# Shaping a nanobody against a CULT domain protein

The target was a CULT domain-containing protein from Desulfobacterales.

Target sequence: MLNSFVEDETEDNLSDQEEYIFCRQCHNMITTPAERIEVRGSHRHTFANPHGIVFEIGCFRTVKGCGHAGPVSTDFSWFSGFSWRIAVCIKCLTHLGWLFASPDQGHFHGLILDRLITQ

Starting nanobody, numbered sequentially along the chain: QVQLQESGGGLVQAGGSLRLSCAASGTTFSSILAGWYRQAPGKERELVAGIAEGGSTKYADSVKSRFTISRDNAKNTVYLQMNSLKPEDTAVYYCAALFMREYYIEYWGQGTQVTVSS

The two are predicted to dock like this:
Amino acid sequence: MLNSFVEDETEDNLSDQEEYIFCRQCHNMITTPAERIEVRGSHRHTFANPHGIVFEIGCFRTVKGCGHAGPVSTDFSWFSGFSWRIAVCIKCLTHLGWLFASPDQGHFHGLILDRLITQ
Amino acid sequence: QVQLQESGGGLVQAGGSLRLSCAASGTTFSSILAGWYRQAPGKERELVAGIAEGGSTKYADSVKSRFTISRDNAKNTVYLQMNSLKPEDTAVYYCAALFMREYYIEYWGQGTQVTVSS
């Protein structure tokens, strides 16, 4: 598994978007409200990890401001059939959430909502 | 429980060098991502340098070419070599790390003061 930082070499043209979603820590642009999706019937989910830490996440289709760290895992996945990989802000490396992927169901990001700011 | 212990801070004259260390205890696993952050009075905390398990590194523009992050997995320690120090580098420096088997708990050290005098 290659652990590397991903440079954001292409920014999509978001000329019609008036709002953006930023990393709360460093204000790097992460995604947009238009990328919100529902997974398993909801955009928002509240989950606990195995250590009892609770996260409120939002589900997003396209996320360009994140890099990914560590190996792919299926351990304790909150979404049955999806593997996960840690997602961090590409600028400040703050842990922002997870990339969830499935061979049959595609992929999405679950982003920790209190680590984001919409402006 | 994982603990991160920073060392190597102190007072140094401009142009000088320091090496910070961040030793992890309470685990036998290397971090999947570790980094050094700094916070100067009245400023937000900012990333200085980061290093991934595979060896990839990232640096703030203000420290490129002067600072080098490295790791020794056998000692479970992350280093920040700081050369050509400037008064603007004065801050509390913190290390932070993510460990895979801790399932996304980000651990932070207590911070070490670096003061660069002119």

All structures and binding effects described here were computed, not measured.

## CDR3 and the target's aromatic residues

Y104S was a predicted gain for binding. In the binder's CDR3 loop, tyrosine had rested against the target's W84, H95 and W98. Serine instead touched target I86, hydrogen-bonded to H95 and made a backbone hydrogen bond to N49, suggesting that a smaller residue let the loop settle better. The mutation was kept.

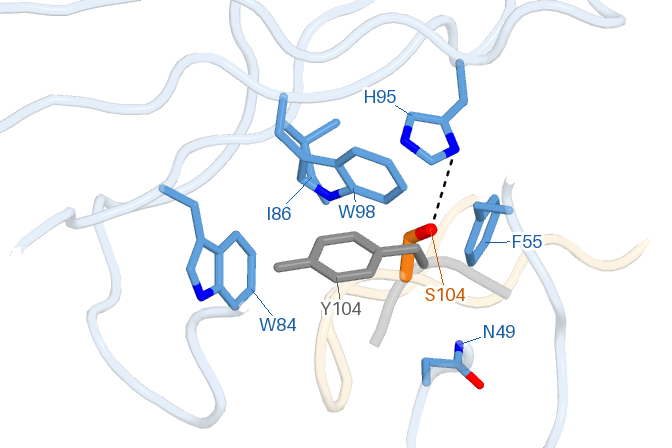
Y104S near target N49, I86 and H95, with the old side chain gray, the new one orange and target residues blue. In every panel, a dashed line is a polar contact in that particular model; a bond that most other predictions lack is treated as absent in the text.

The E53Y+M100E design had weaker predicted binding than the best design so far. Binder position 53 made no steady contact either way, while glutamate at 100 kept methionine's target neighbors P71, W84 and I86. A charge on that nonpolar patch may have been costly, though neither mutation was tested alone.

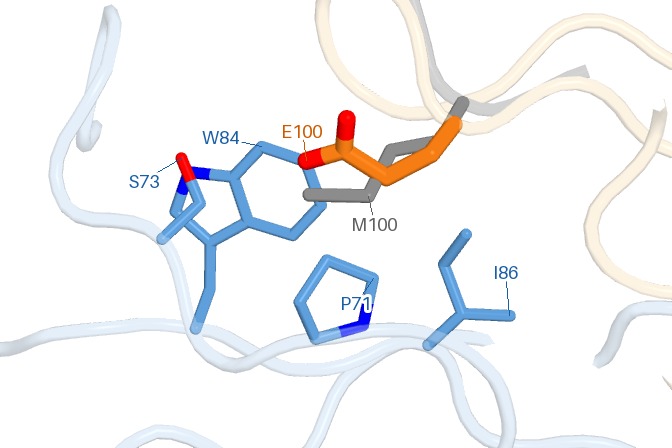
M100E beside target P71, W84 and I86.

Introduced together, M100Q+Y103R compromised the computed affinity. Glutamine added a hydrogen bond to the backbone of target P71, but arginine gave up tyrosine's contacts with target S77, W84 and F100, and binder R101 and S104 lost backbone hydrogen bonds. Those losses may have outweighed the new bond.

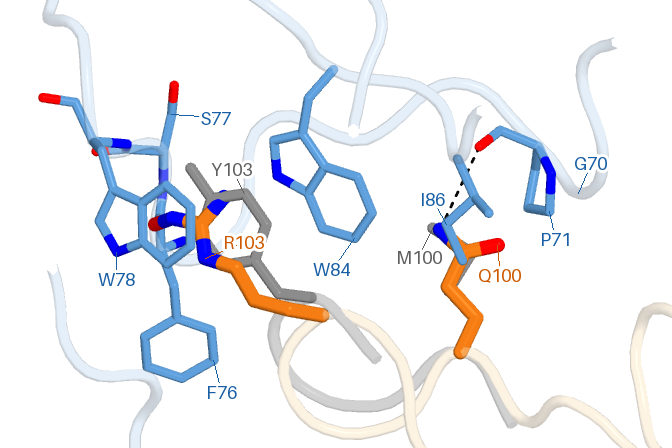
M100Q+Y103R among target P71, F76, W78 and W84.

L98N greatly weakened the modelled interaction. Leucine had lain against target I86 and H95, whereas asparagine reached only I86, and binder M100 lost touch with target W84 and I86. The leucine probably supplied nonpolar packing that also positioned the loop.

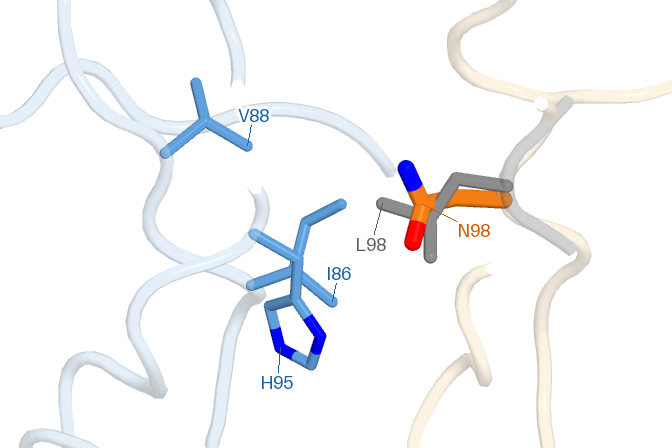
L98N facing target I86, V88 and H95.

Within the binder, L98M+Y103S decreased the predicted affinity. Methionine preserved the contacts with target I86 and H95. Serine touched only target W84 and I86, losing most of tyrosine's aromatic neighbors and its hydrogen bonds to the F76 and W78 backbone. That makes position 103 a plausible but unproven cause.

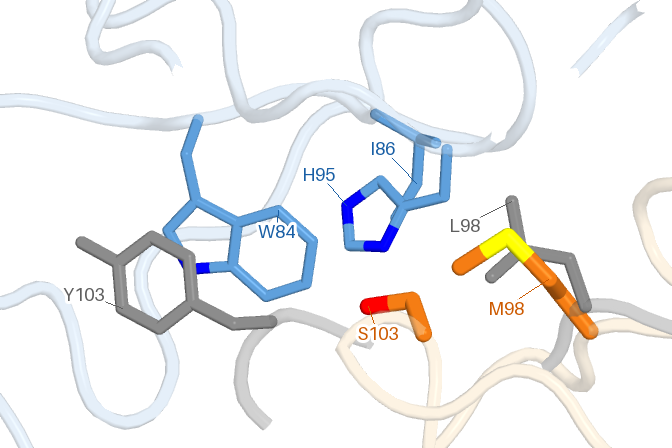
L98M+Y103S near target W84, I86 and H95, with the old binder laid onto the new pose.

L98G strongly disfavored binding in the prediction. The design could not be placed reliably on the target, so there were no new contacts to interpret. Glycine removes the side chain that met target I86 and H95, and it may also have loosened the loop.

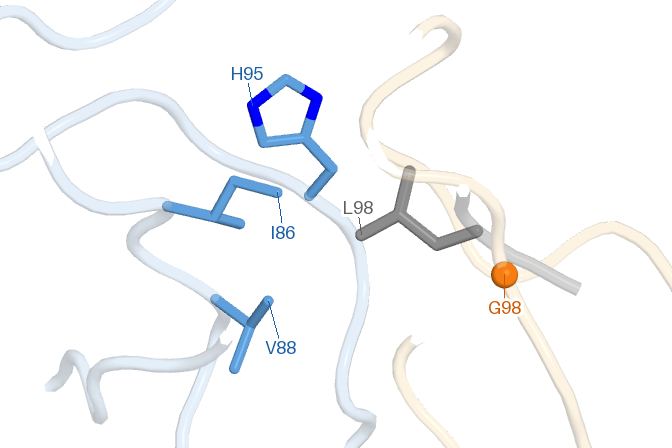
L98G with target I86, V88 and H95.

## CDR2 position 52, alongside CDR3

A52F was a gain for predicted binding. Alanine had made no lasting contact, while phenylalanine reached target A69 and L93, apparently covering nonpolar surface that had been out of its range. A52F joined Y104S in the best design so far.

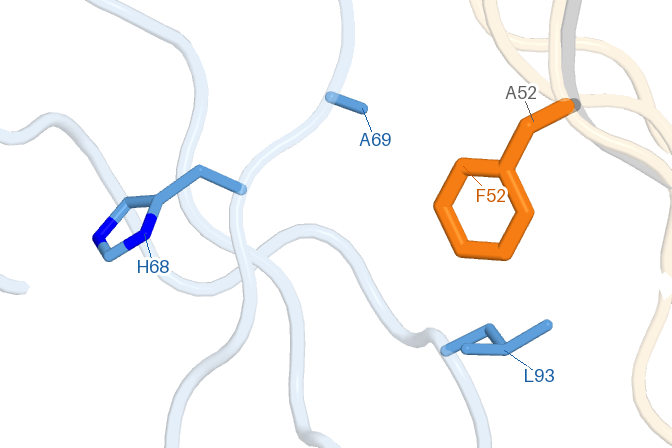
A52F beside target H68, A69 and L93.

The M100Y design was predicted to bind more weakly than the best design so far. Tyrosine retained methionine's contacts with target P71 and W84 and added a hydrogen bond to S73. The contacts do not explain this loss.

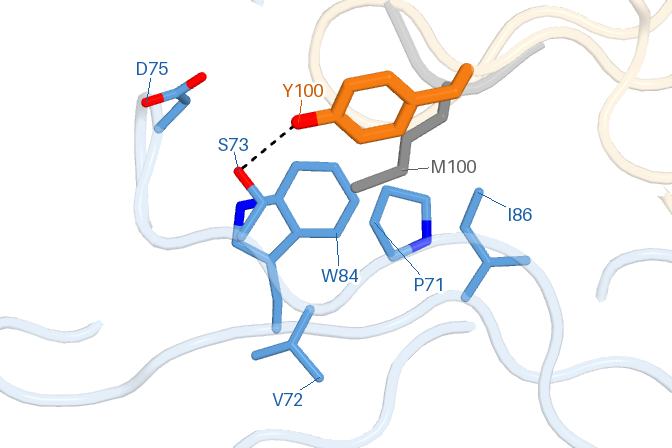
M100Y near target P71, S73 and W84.

Introduced into the binder, F52I+L98Y severely compromised the expected affinity. Isoleucine lost the contacts with target A69 and L93, and tyrosine held target H95 but not I86. Backbone hydrogen bonds to target N49 and H51 also disappeared. Both nonpolar patches seem to have been disturbed, so the blame cannot be apportioned.

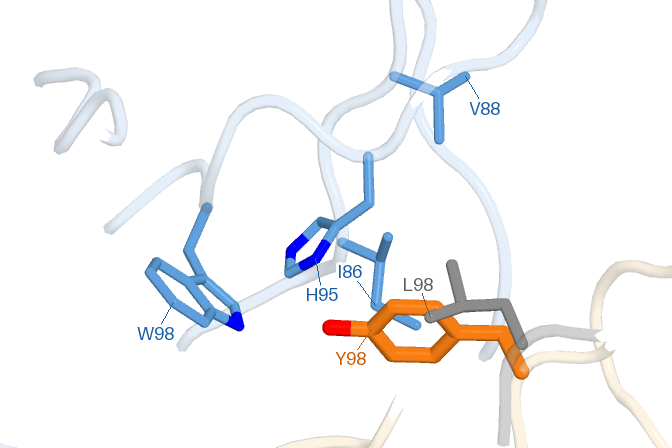
L98Y among target I86, H95 and W98.

F52Y weakened the computed interaction. The ring still met target A69 but no longer L93. The added hydroxyl may have suited this greasy patch poorly and shifted the ring.

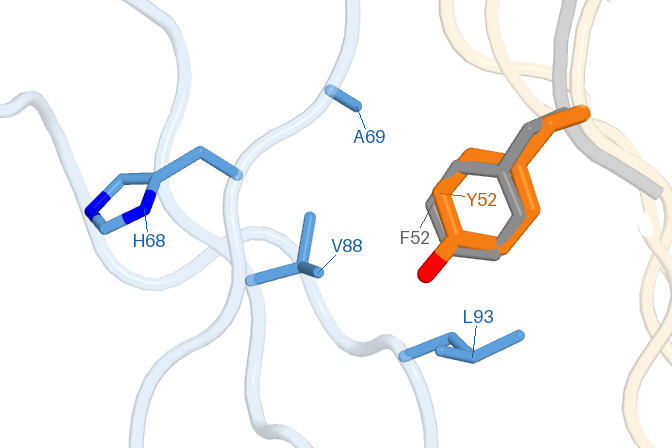
F52Y near target A69, V88 and L93.

The Y103H+S104A change left the predicted affinity about the same. Histidine retained the target's aromatic F76, W78, W84 and W98 as neighbors. Alanine kept the backbone hydrogen bond to target N49 but lost serine's bond to H95, hinting that small size mattered more than the hydroxyl. The pair was not carried forward.

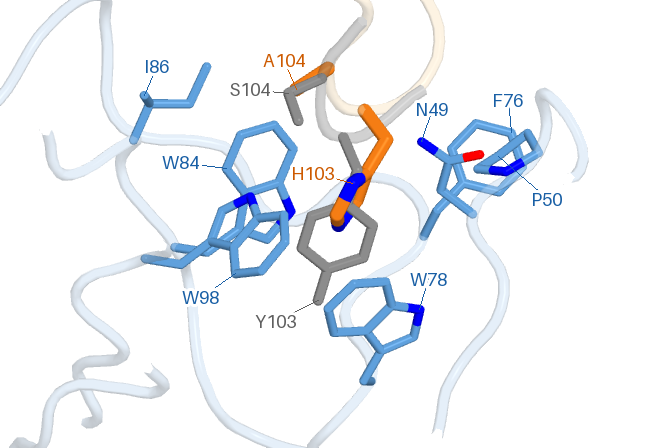
Y103H+S104A with target N49, F76, W78 and W98.

## Across the CDR1, CDR2 and CDR3 surface

L33N, in the binder's CDR1, strongly disfavored modelled binding. Leucine had touched target L93, while asparagine only grazed A69. Next door, binder I32 lost target A69, G70 and I86. A new salt bridge between binder E106 and target R115 apparently could not make up for the lost nonpolar packing.

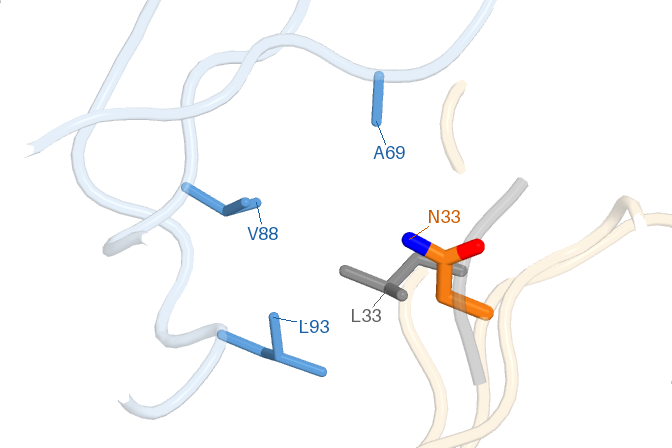
L33N facing target A69, V88 and L93.

M100N+Y103N was a computed gain for binding. Binder N100 traded target P71 for I86 while keeping W84. Binder N103 covered less aromatic surface than tyrosine, but sat against target N49, W78 and W98, hydrogen-bonded to the F76 backbone and used its own backbone to bond with W98. Binder E102 also gained a backbone bond to target N49, although binder R101 lost its bond to H51. Compact polar residues may have allowed a better hydrogen-bond arrangement, and both were kept.

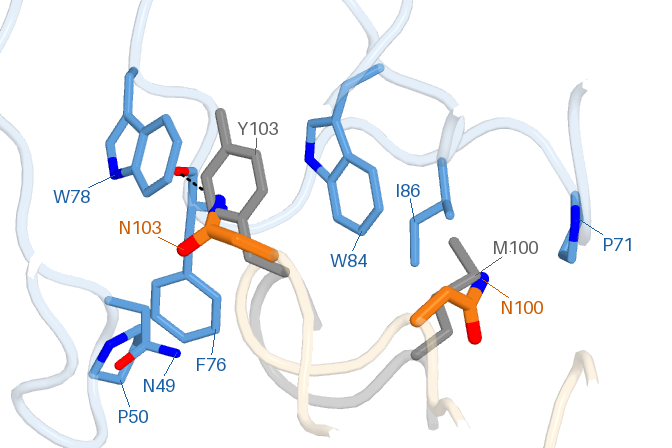
M100N+Y103N among target N49, F76, W78, W84 and I86.

I32V+I105L strengthened the predicted interaction. Valine kept target A69 and G70 but let go of I86, and leucine touched target H51 as isoleucine had. Binder S104 lost its hydrogen bond to target H95. With no contact gained, the reason for the improvement is unclear. Both mutations entered the best design so far.

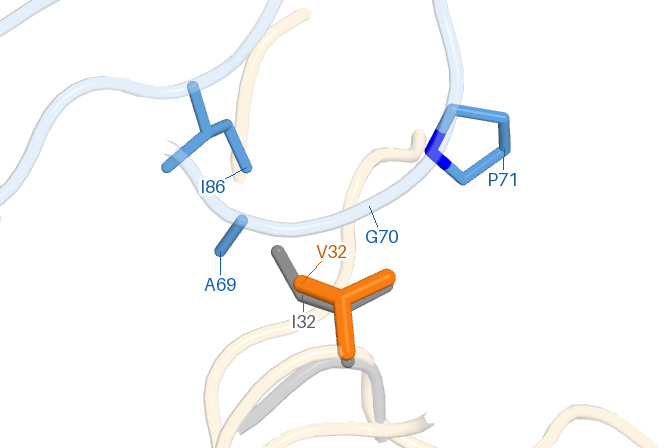
I32V beside target A69, G70 and I86.

Within the binder, G50M+S104D sharply decreased the expected affinity, and no dependable bound structure emerged. Previously, binder G50 had just brushed target L93, and S104 had bonded through its backbone to target N49. Added bulk at 50, charge at 104, or both could have disrupted the fit.

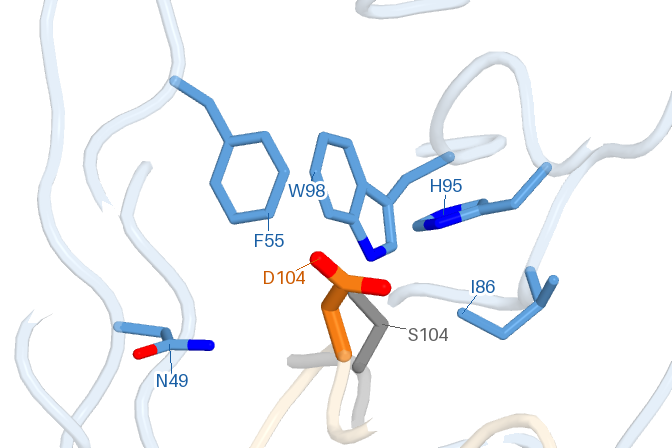
S104D near target N49, I86, H95 and W98.

G50L+N103V also strongly disfavored predicted binding and left the binder's placement uncertain. Valine cannot make asparagine's side-chain hydrogen bond to the backbone of target F76. Both designs that enlarged binder G50 fared badly, which suggests limited room there, although that position was never changed alone.

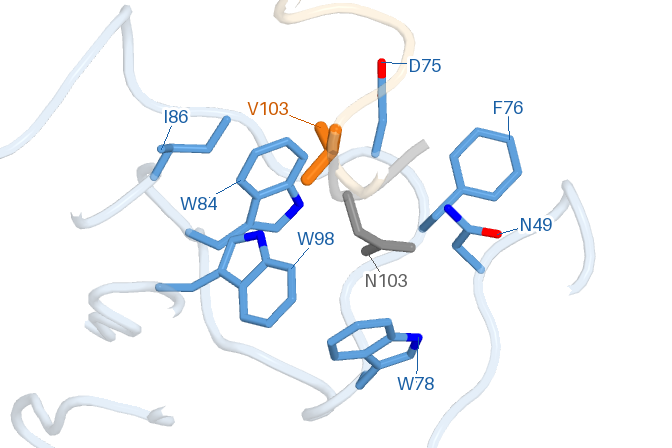
N103V laid onto the earlier design's pose, near target N49, F76, W78 and W98.

V32Y was a large loss for predicted binding. The side chain's contacts moved from target A69 and G70 to G70 and P71, while binder E102 and S104 lost their backbone hydrogen bonds to target N49. The bulky ring may have nudged the binder enough to disturb CDR3.

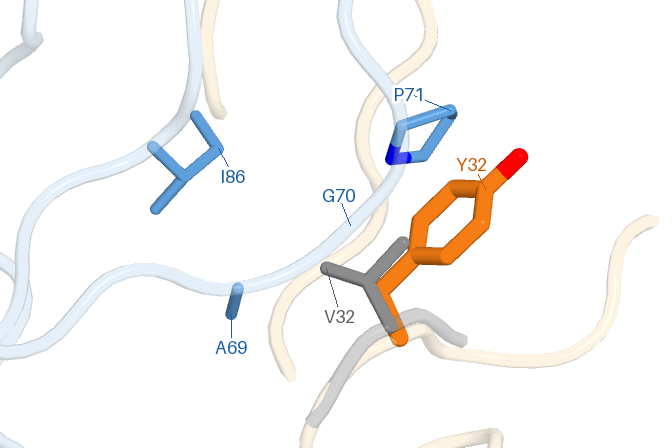
V32Y beside target A69, G70 and P71.

## The whole interface

The best design overall carried I32V+A52F+M100N+Y103N+S104's parent mutation Y104S, together with I105L. Its predicted binding was far better than that of the starting nanobody, and its interface was modelled with confidence.

Final sequence: QVQLQESGGGLVQAGGSLRLSCAASGTTFSSVLAGWYRQAPGKERELVAGIFEGGSTKYADSVKSRFTISRDNAKNTVYLQMNSLKPEDTAVYYCAALFNRENSLEYWGQGTQVTVSS

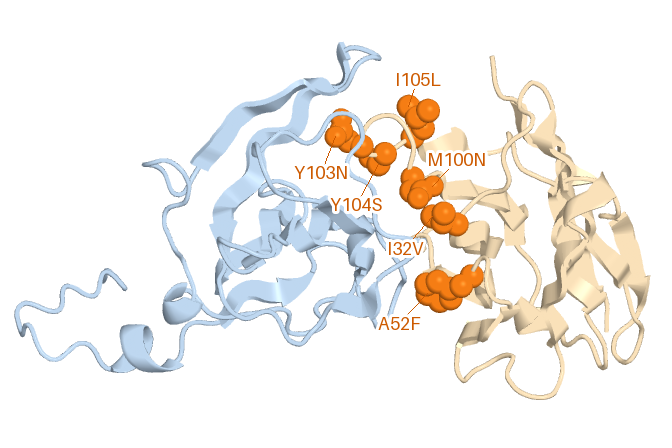
The final complex, with the target pale blue, the binder pale orange and side chains that differ from the start as orange spheres.

The predictions favor nonpolar binder side chains over the target's A69, I86 and L93: leucine at 33, phenylalanine at 52 and leucine at 98, with a modest aliphatic residue such as valine at 32. Binder Y37, R45, L47 and K58 added contacts around target Q25 and K91 to L93, but were never varied.

In CDR3, they favor compact residues and backbone hydrogen bonds to target N49. That means a small, uncharged residue at binder position 104 and asparagines as a pair at 100 and 103, near the target's tryptophans. Leucine at 105, against target H51, was favored together with valine at 32.

They argue against polar replacements at binder positions 33 and 98, glycine at 98, and tyrosine at 32, 52 or 100. Less certainly, because these mutations came only in pairs, they also discourage bulk at 50 and charge at 100, 103 or 104.